The target is a DUF2141 domain-containing protein from Algoriphagus, possibly just one domain of it.

Target sequence: MLNWLFILSILVLNLNTQGSIPEIILQVKHANSDEGWIRVLVFSDPKGFPDQIEKAMKSYSIKPKNKSIELDLSDIPEGRYAITAIHDEDGNGKLTTNSLGYPLEKYGFSNNPKVYFSSPSFEKVAIQVGKTSKRILINLH

The binder is a 115-residue nanobody, numbered sequentially along its chain rather than by an antibody scheme.

Starting sequence: QVQLVESGGGLVQAGGSLRLSCAASGFIFIIHGMAWYRQAPGKEREWVAAISSDGGLTKYADSVKGRFTISRDNAKNTVYLQMNSLKPEDTAVYYCYVKSSPQYWGQGTQVTVSA

Structure prediction before any mutation:
């Protein structure tokens, strides 16, 4: 009787400690269409943010479905990150700085800042990736 | 890597018009607001006009409101400054500008307005 309750307590503890890697999911919404690619740039440093591809820590190209994507970022180390998303509607499959944004393309950043005359700062859009699971929403506009 | 190349400057009579162009490369044009600045001889560089990344918002210095129009063509990675009703005090080197990390300036184009 007591041994069974102790065994159950150990099993419950072990189950609660399983899956140590937090789930980090990026959702990008409000694309113009399902054509082309949603390009995602992840920056760990203000240098190169928002758009210098060669300075991004990681980049992704995902075909939209229902004018959106979901992207698993769970492999990103703990840290602060700024994320740029661009709908490259007419892209040829290559991610280059000169091919992005043509024509009528939408974009967005983590934390969904209001952007008027300057790019947002890294600090304005930075999100913290830690040990807790997180869902990040970027609205394209 | 980033380049901003201004063109369209020159000599014009007072009351005339010029259109400046700024060809941009080496960054993702559509996510950046753009601006024009100018510098007259012996003066500090001053802001002239700004345009949002999507072109939907514009802002002007008081000295040029109603005479100058900033616009952009995101298909051509180009920003424009249409300058109408030019005055001698508009004489300056005009610079294209983007604030990013780091910020970038063009080399400038000379505009000279004769009386």
């Amino acid at each position: 009787m007591l041994n069974w309750l102790f065994i159950l307590s150990i099993l419950v503890l072990n189950l609660n400690t399983q899956g140590s890697i937090p789930e980090i999911i990026l959702q990008v919404k409000h694309a113009n269409s399902d054509e082309g690619w949603i390009r995602v740039l992840v920056f760990s440093d203000p240098k190169g943010f928002p758009d210098q591809i060669e300075k991004a820590m990681k980049s992704y190209s995902i075909k939209p479905k229902n004018k959106s994507i979901e992207l698993d970022l769970s492999d990103i180390p703990e840290g602060r990150y700024a994320i740029t998303a661009i709908h490259d509607e007419d892209g040829n499959g290559k991610l280059t700085t000169n091919s992005l944004g043509y024509p009528l393309e939408k974009y967005g950043f983590s934390n969904n800042p209001k952007v008027y005359f300057s790019s947002p700062s890294f600090e304005k859009v930075a999100i913290q990736v830690g040990k807790t699971s997180k869902r990040i929403l970027i609205n394209l506009h | 890597q980033v380049q901003l190349v201004e063109s369209g400057g020159g000599l014009v009579q007072a009351g005339g018009s010029l259109r400046l162009s700024c060809a941009a490369s080496g960054f993702i044009f559509i996510i950046h607001g753009m601006a024009w600045y100018r510098q007259a001889p012996g003066k500090e560089r001053e802001w002239v006009a700004a345009i949002s990344s999507d072109g939907g918002l514009t802002k002007y210095a008081d000295s040029v409101k109603g005479r100058f129009t900033i616009s952009r063509d995101n298909a051509k990675n180009t920003v424009y400054l249409q300058m109408n009703s030019l005055k001698p005090e508009d004489t300056a080197v005009y610079y294209c500008y983007v604030k990013s990390s780091p910020q970038y300036w063009g080399q400038g184009t000379q505009v000279t307005v004769s009386a």

The site combines the target's strand residues T84, I86, K106 and Y107 with loop residues in the stretches G48–Q52, L95–E105 and V115–S119. All structures and binding outcomes here are computer predictions, not measurements. The starting nanobody has no reliable modelled placement on the target.

## Positions 30 and 33

What do I30F and G33P do in CDR1, where the old residues have no defined contacts?

Predicted binding is much stronger, and this design becomes the running best. F30 lies against target I86, L104, E105 and Y107, and P33 against target Y116, F117 and S118. The ring probably adds buried surface while proline stiffens the loop, though their shares cannot be separated.

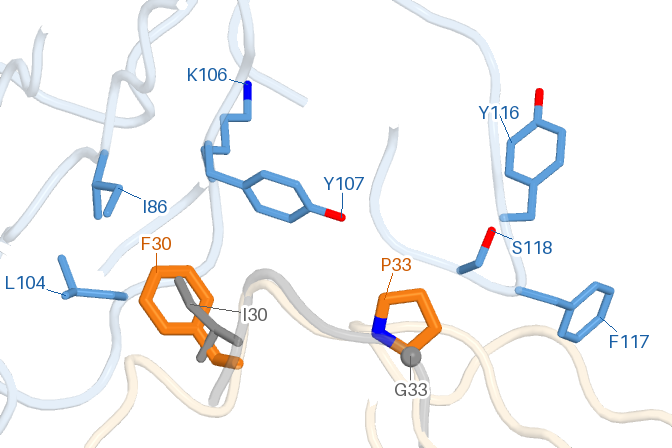
I30F and G33P near target I86, Y107 and Y116–S118, with old side chains gray, new ones orange and target residues blue. The close-ups each come from a single predicted structure, whose polar contacts are dashed; the text goes by what most predictions agree on, which may be fewer bonds.

## Positions 30 and 58

F30 covers four target residues, while CDR2's T58 only grazes target F117. How do F30M and T58S fare?

The design is predicted to bind worse. M30 keeps only target E105, and S58 stays peripheral. The likelier cause is that a flexible methionine covers this patch less well than a broad ring.

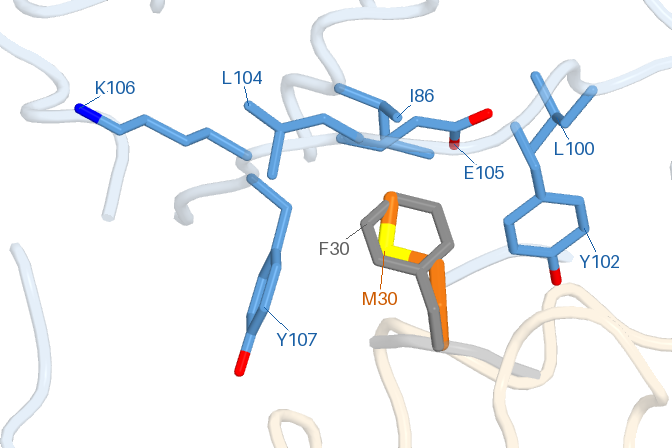
F30M beside target I86, L104, E105 and Y107.

## Positions 28 and 100

What about I28V with S100D? I28 rests on target D51, I86 and L100 and hydrogen-bonds to D51 through backbone; CDR3's S100 brushes target F49 and P50.

Predicted binding is essentially unchanged, so neither is kept. V28 loses target L100 but retains the rest, and the binder's D100 sits near the likewise negative target D51. That apparent repulsion brings no evident net penalty.

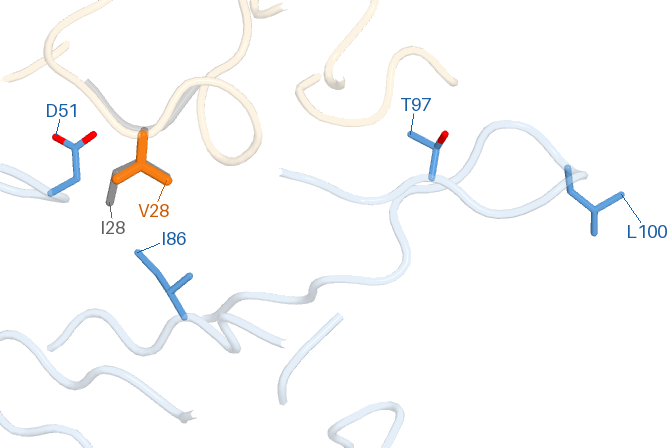
I28V with target D51, I86, T97 and L100.

## Positions 28 and 58

Suppose I28V, at that same D51, I86 and L100 patch of the target, comes with T58Y at the fringe of target F117?

Again, predicted binding holds about level, and the running best stands. V28 keeps its backbone bond and trades target L100 for L95, while Y58 scarcely reaches F117. Position 28 seems to accept either branched side chain, and 58 seems too peripheral to matter much.

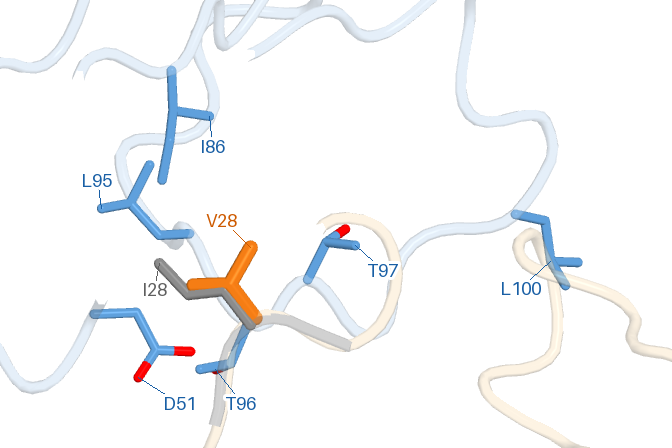
I28V among target D51, I86, L95 and L100.

## Positions 32 and 33

H32 sits against target P50 and D51 and hydrogen-bonds to D51 and S119; P33 meets target Y116–S118. What follows from H32K and P33Y?

Predicted binding is sharply reduced, and no reliable placement remains. Tyrosine may crowd the space proline fits, or lysine may fail to replace histidine's compact ring.

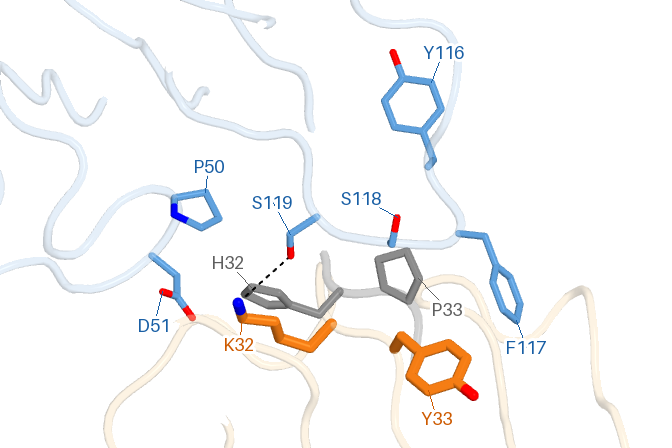
H32K and P33Y with target P50, D51 and Y116–S119.

## Position 27

Does F27H matter, given that F27 only skims target D51, Q52, T97 and N98?

It does: predicted binding is much weaker. H27 still skims three of them. In CDR3, S101 loses a backbone-to-backbone hydrogen bond with target G48, while K99 gains one with target S119. The local contacts do not explain so large a drop; perhaps phenylalanine supports the shape of CDR1.

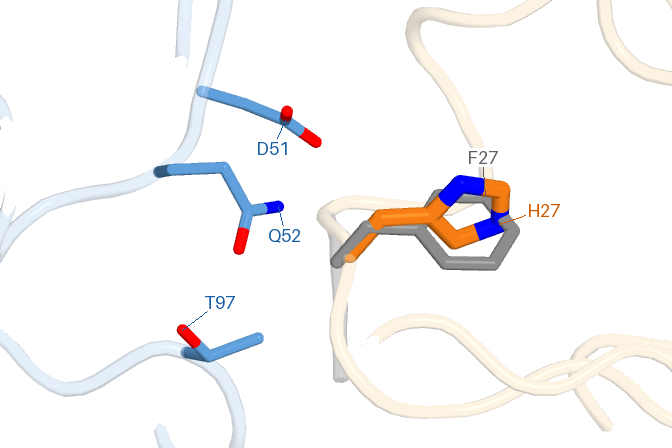
F27H near target D51, Q52 and T97.

## Positions 26 and 101

G26 makes backbone hydrogen bonds to target Q52 and N98, as S101 does to target G48 and F49. How do G26L and S101T turn out?

The pair is computed to be highly unfavorable, leaving no dependable pose. Either bulkier residue could disturb the backbone geometry those bonds require.

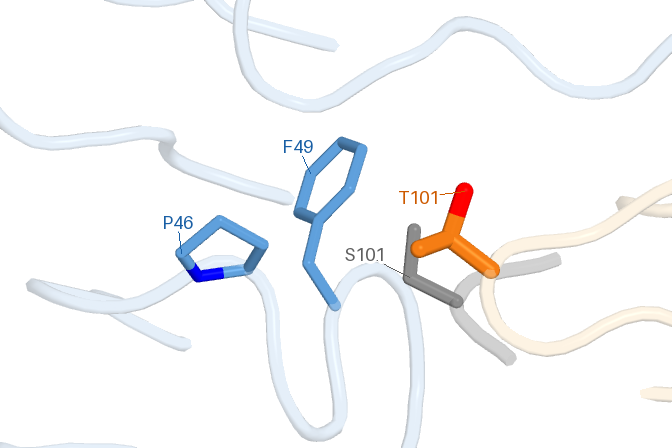
S101T beside target P46 and F49.

## Position 31

I31 nestles against target P50, D51 and Y107. What is the effect of I31A?

This design is predicted to bind far worse and cannot be placed with confidence. As the only replacement, it marks I31 as important, probably because alanine is too small to fill the space between the target's proline and tyrosine.

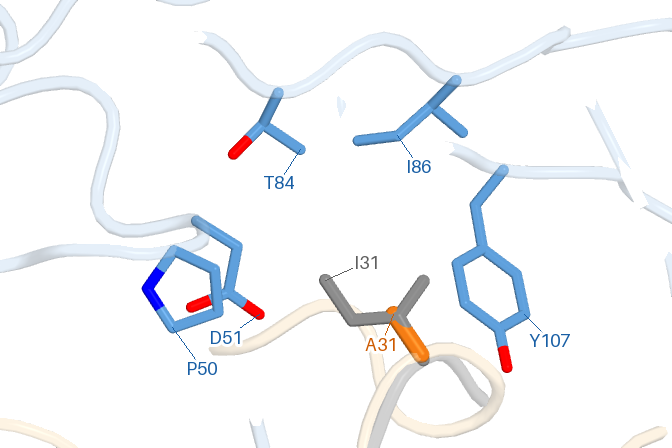
I31A amid target P50, D51, I86 and Y107.

## Positions 30 and 59

With F30 spanning target I86, L104, E105 and Y107, and CDR2's K59 leaning on target F117, what do F30P and K59D bring?

Predicted binding is weaker. P30 reaches only target L104, and neighboring I31 loses target P50; D59 still meets F117. As with methionine, lost ring coverage is a plausible cause, although the charge reversal may contribute.

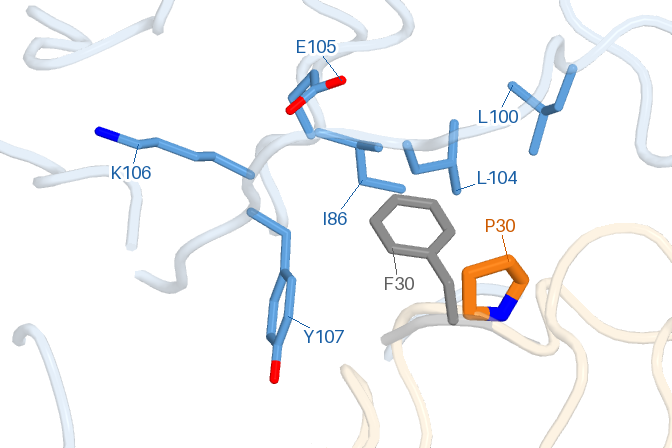
F30P with target I86, L104, E105 and Y107.

## Positions 26 and 99

How do G26H and K99I compare, when G26 has backbone bonds to target Q52 and N98, and K99 has one to target S119?

Predicted binding falls steeply. H26 loses both bonds and merely brushes target T97, and binder S101 loses its bond with target G48. I99 keeps the S119 bond and adds contact with target S118, which casts more suspicion on the loss of glycine.

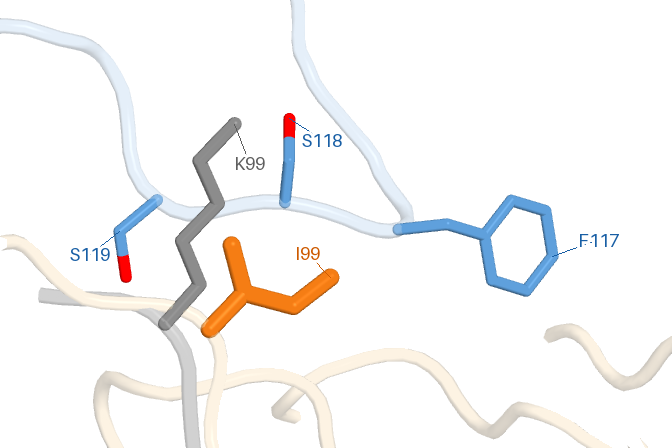
K99I next to target F117, S118 and S119.

## Positions 52 and 53

In CDR2, S52 grazes target Y116 and F117, while S53 touches and hydrogen-bonds to target Y107. What comes of S52R and S53T?

Predicted binding is improved, and both pass into the running best. R52 lies against target Y116, T53 preserves the Y107 contacts, and binder P33 gains target V115. Arginine's long side chain and flat tip suit an aromatic neighbor, and threonine retains the hydroxyl, so either may help.

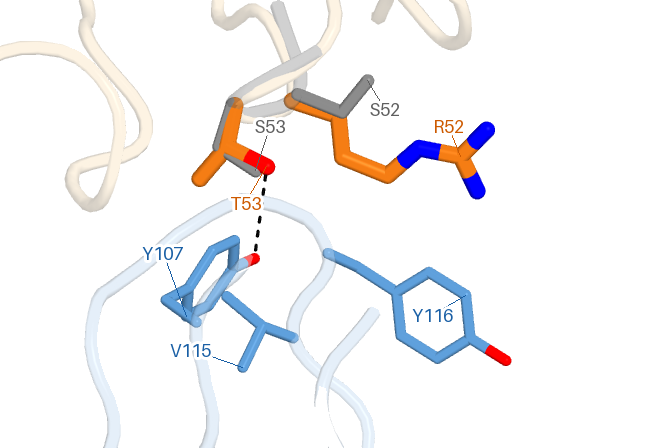
S52R and S53T with target Y107, V115 and Y116.

## Position 102

CDR3's P102 has no lasting contact with the target. Does P102G make a difference?

Yes, the design is predicted to bind better and becomes the running best. G102 makes no lasting contact either. Elsewhere, I28 gains target L95, F30 gains target G101, and S100 hydrogen-bonds to target D51, while H32 loses both hydrogen bonds and binder N74 leaves target Y102. A more flexible CDR3 may let the interface resettle.

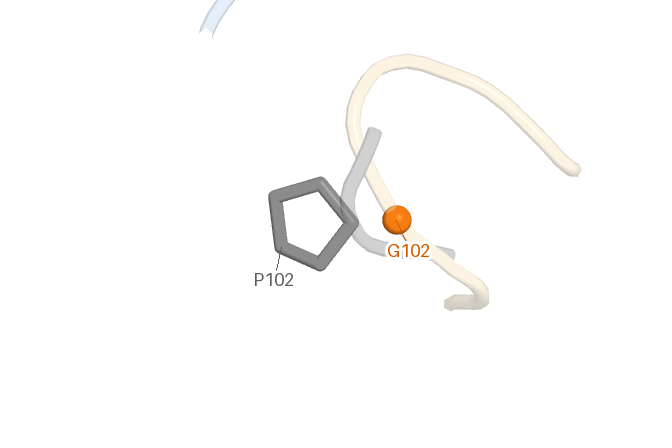
P102G, with no target residue close enough to be drawn.

## Positions 27 and 50

F27 lightly touches target D51, Q52 and T97, and CDR2's A50 rests on target F117. What happens with F27E and A50I?

Predicted binding is greatly reduced, with no trustworthy placement. Glutamate could be repelled by target D51 or fail to support CDR1, and isoleucine could crowd F117.

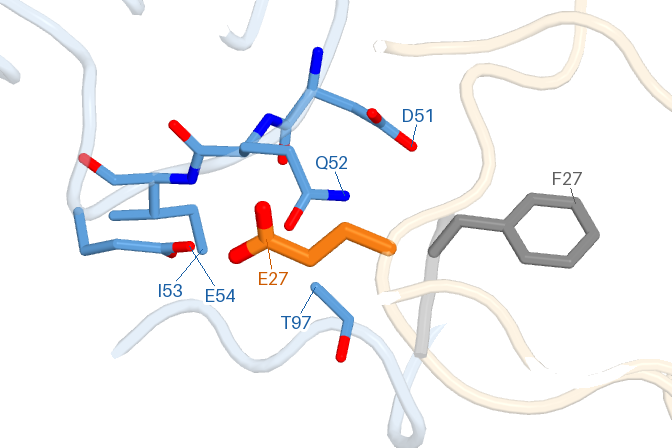
F27E laid onto the earlier design's pose, near target D51, Q52, E54 and T97.

## Positions 26 and 57

Where do G26D and L57I lead? G26 has its backbone bonds to target Q52 and N98, and CDR2's L57 bridges target Y116 and F117.

The combination is computed to be unfavorable. D26 keeps only the N98 bond, I57 keeps only F117, and binder I31 loses target D51. Glycine's backbone freedom and leucine's reach may both count.

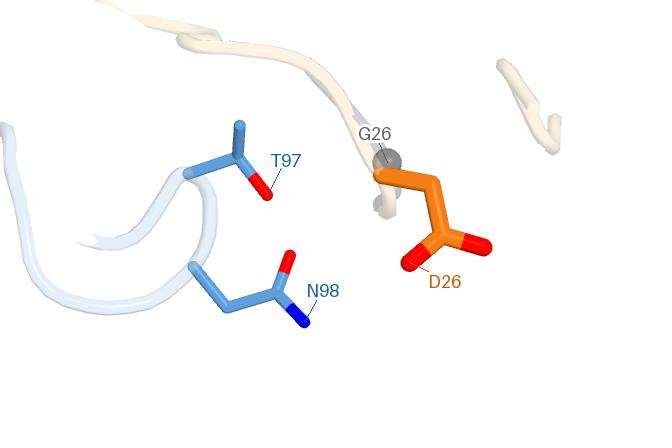
G26D beside target T97 and N98.

## Positions 27 and 52

F27 borders target D51, Q52 and T97, and R52 lies on target Y116. How do F27L and R52F perform?

Predicted binding is weaker. Both new residues keep the same partners, but binder P33 loses target V115. These contacts explain little, and either replacement could be responsible.

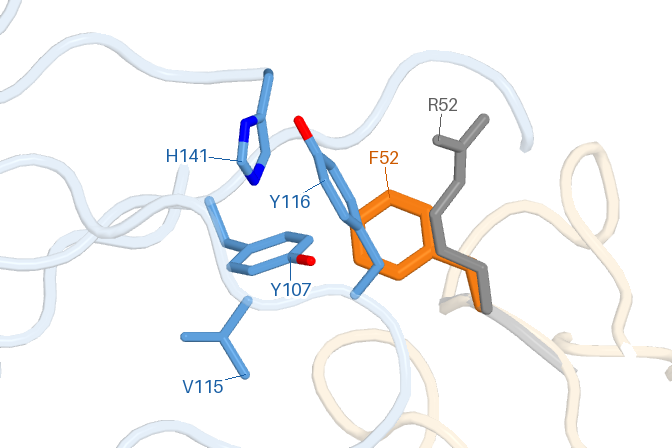
R52F with target Y107, V115 and Y116.

## Positions 33 and 99

P33 fits along target V115–S118, and K99 has its backbone bond to target S119. What results from P33L and K99T?

The design is predicted to bind much worse, and the pose becomes uncertain. Like tyrosine, leucine may be too bulky or too flexible at 33, though K99T cannot be excluded.

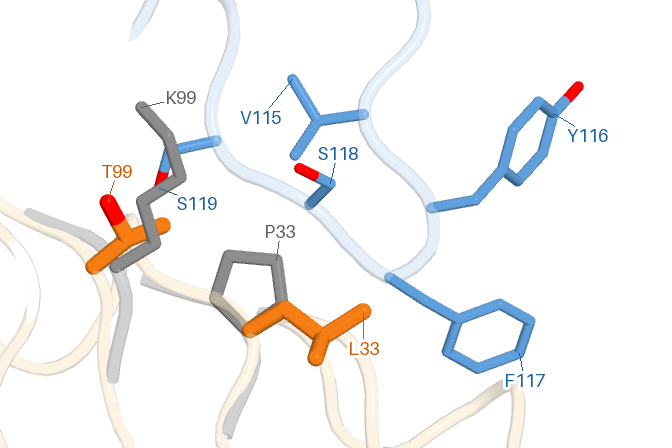
P33L and K99T laid onto the earlier design's pose, beside target V115–S119.

## What does this target want from a binder?

The best design overall carries I30F, G33P, S52R, S53T and P102G. It has a confidently modelled interface and is predicted to bind far better than the start.

Final sequence: QVQLVESGGGLVQAGGSLRLSCAASGFIFFIHPMAWYRQAPGKEREWVAAIRTDGGLTKYADSVKGRFTISRDNAKNTVYLQMNSLKPEDTAVYYCYVKSSGQYWGQGTQVTVSA

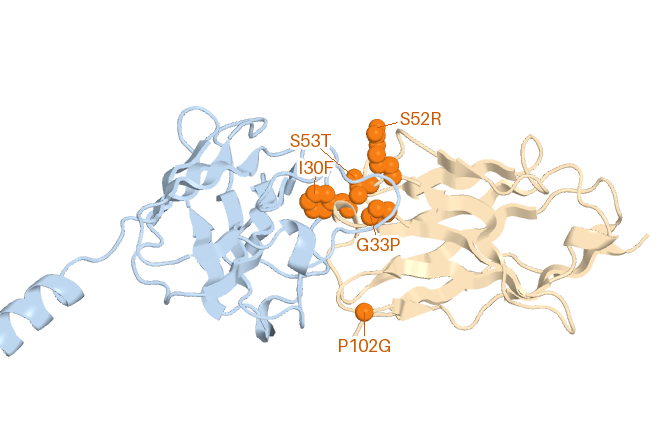
The final complex, with the target pale blue, the binder pale orange and side chains that differ from the start as orange spheres.

The predictions favor a largely hydrophobic CDR1 as the center of the interface: a branched side chain at 28, an aromatic ring at 30 over target I86 and Y107, isoleucine at 31 against target P50, and proline at 33 along target V115–S118. They also favor retaining G26 for its backbone bonds, H32 against target P50 and D51, and F27 despite its light contact.

In CDR2, the favored design surrounds target Y116 and F117 with small A50, long R52, L57 and K59, and offers target Y107 a hydroxyl at 53; position 58 appears tolerant. In CDR3, K99, S100 and S101 meet target S119, D51 and G48 respectively, with glycine preferred to proline at 102.

The clearest things to avoid, by these predictions, are alanine at 31 and histidine at 27. Losing the ring at 30, or enlarging 26, 33 or 50, also accompanies weaker predicted binding, though always alongside a second replacement.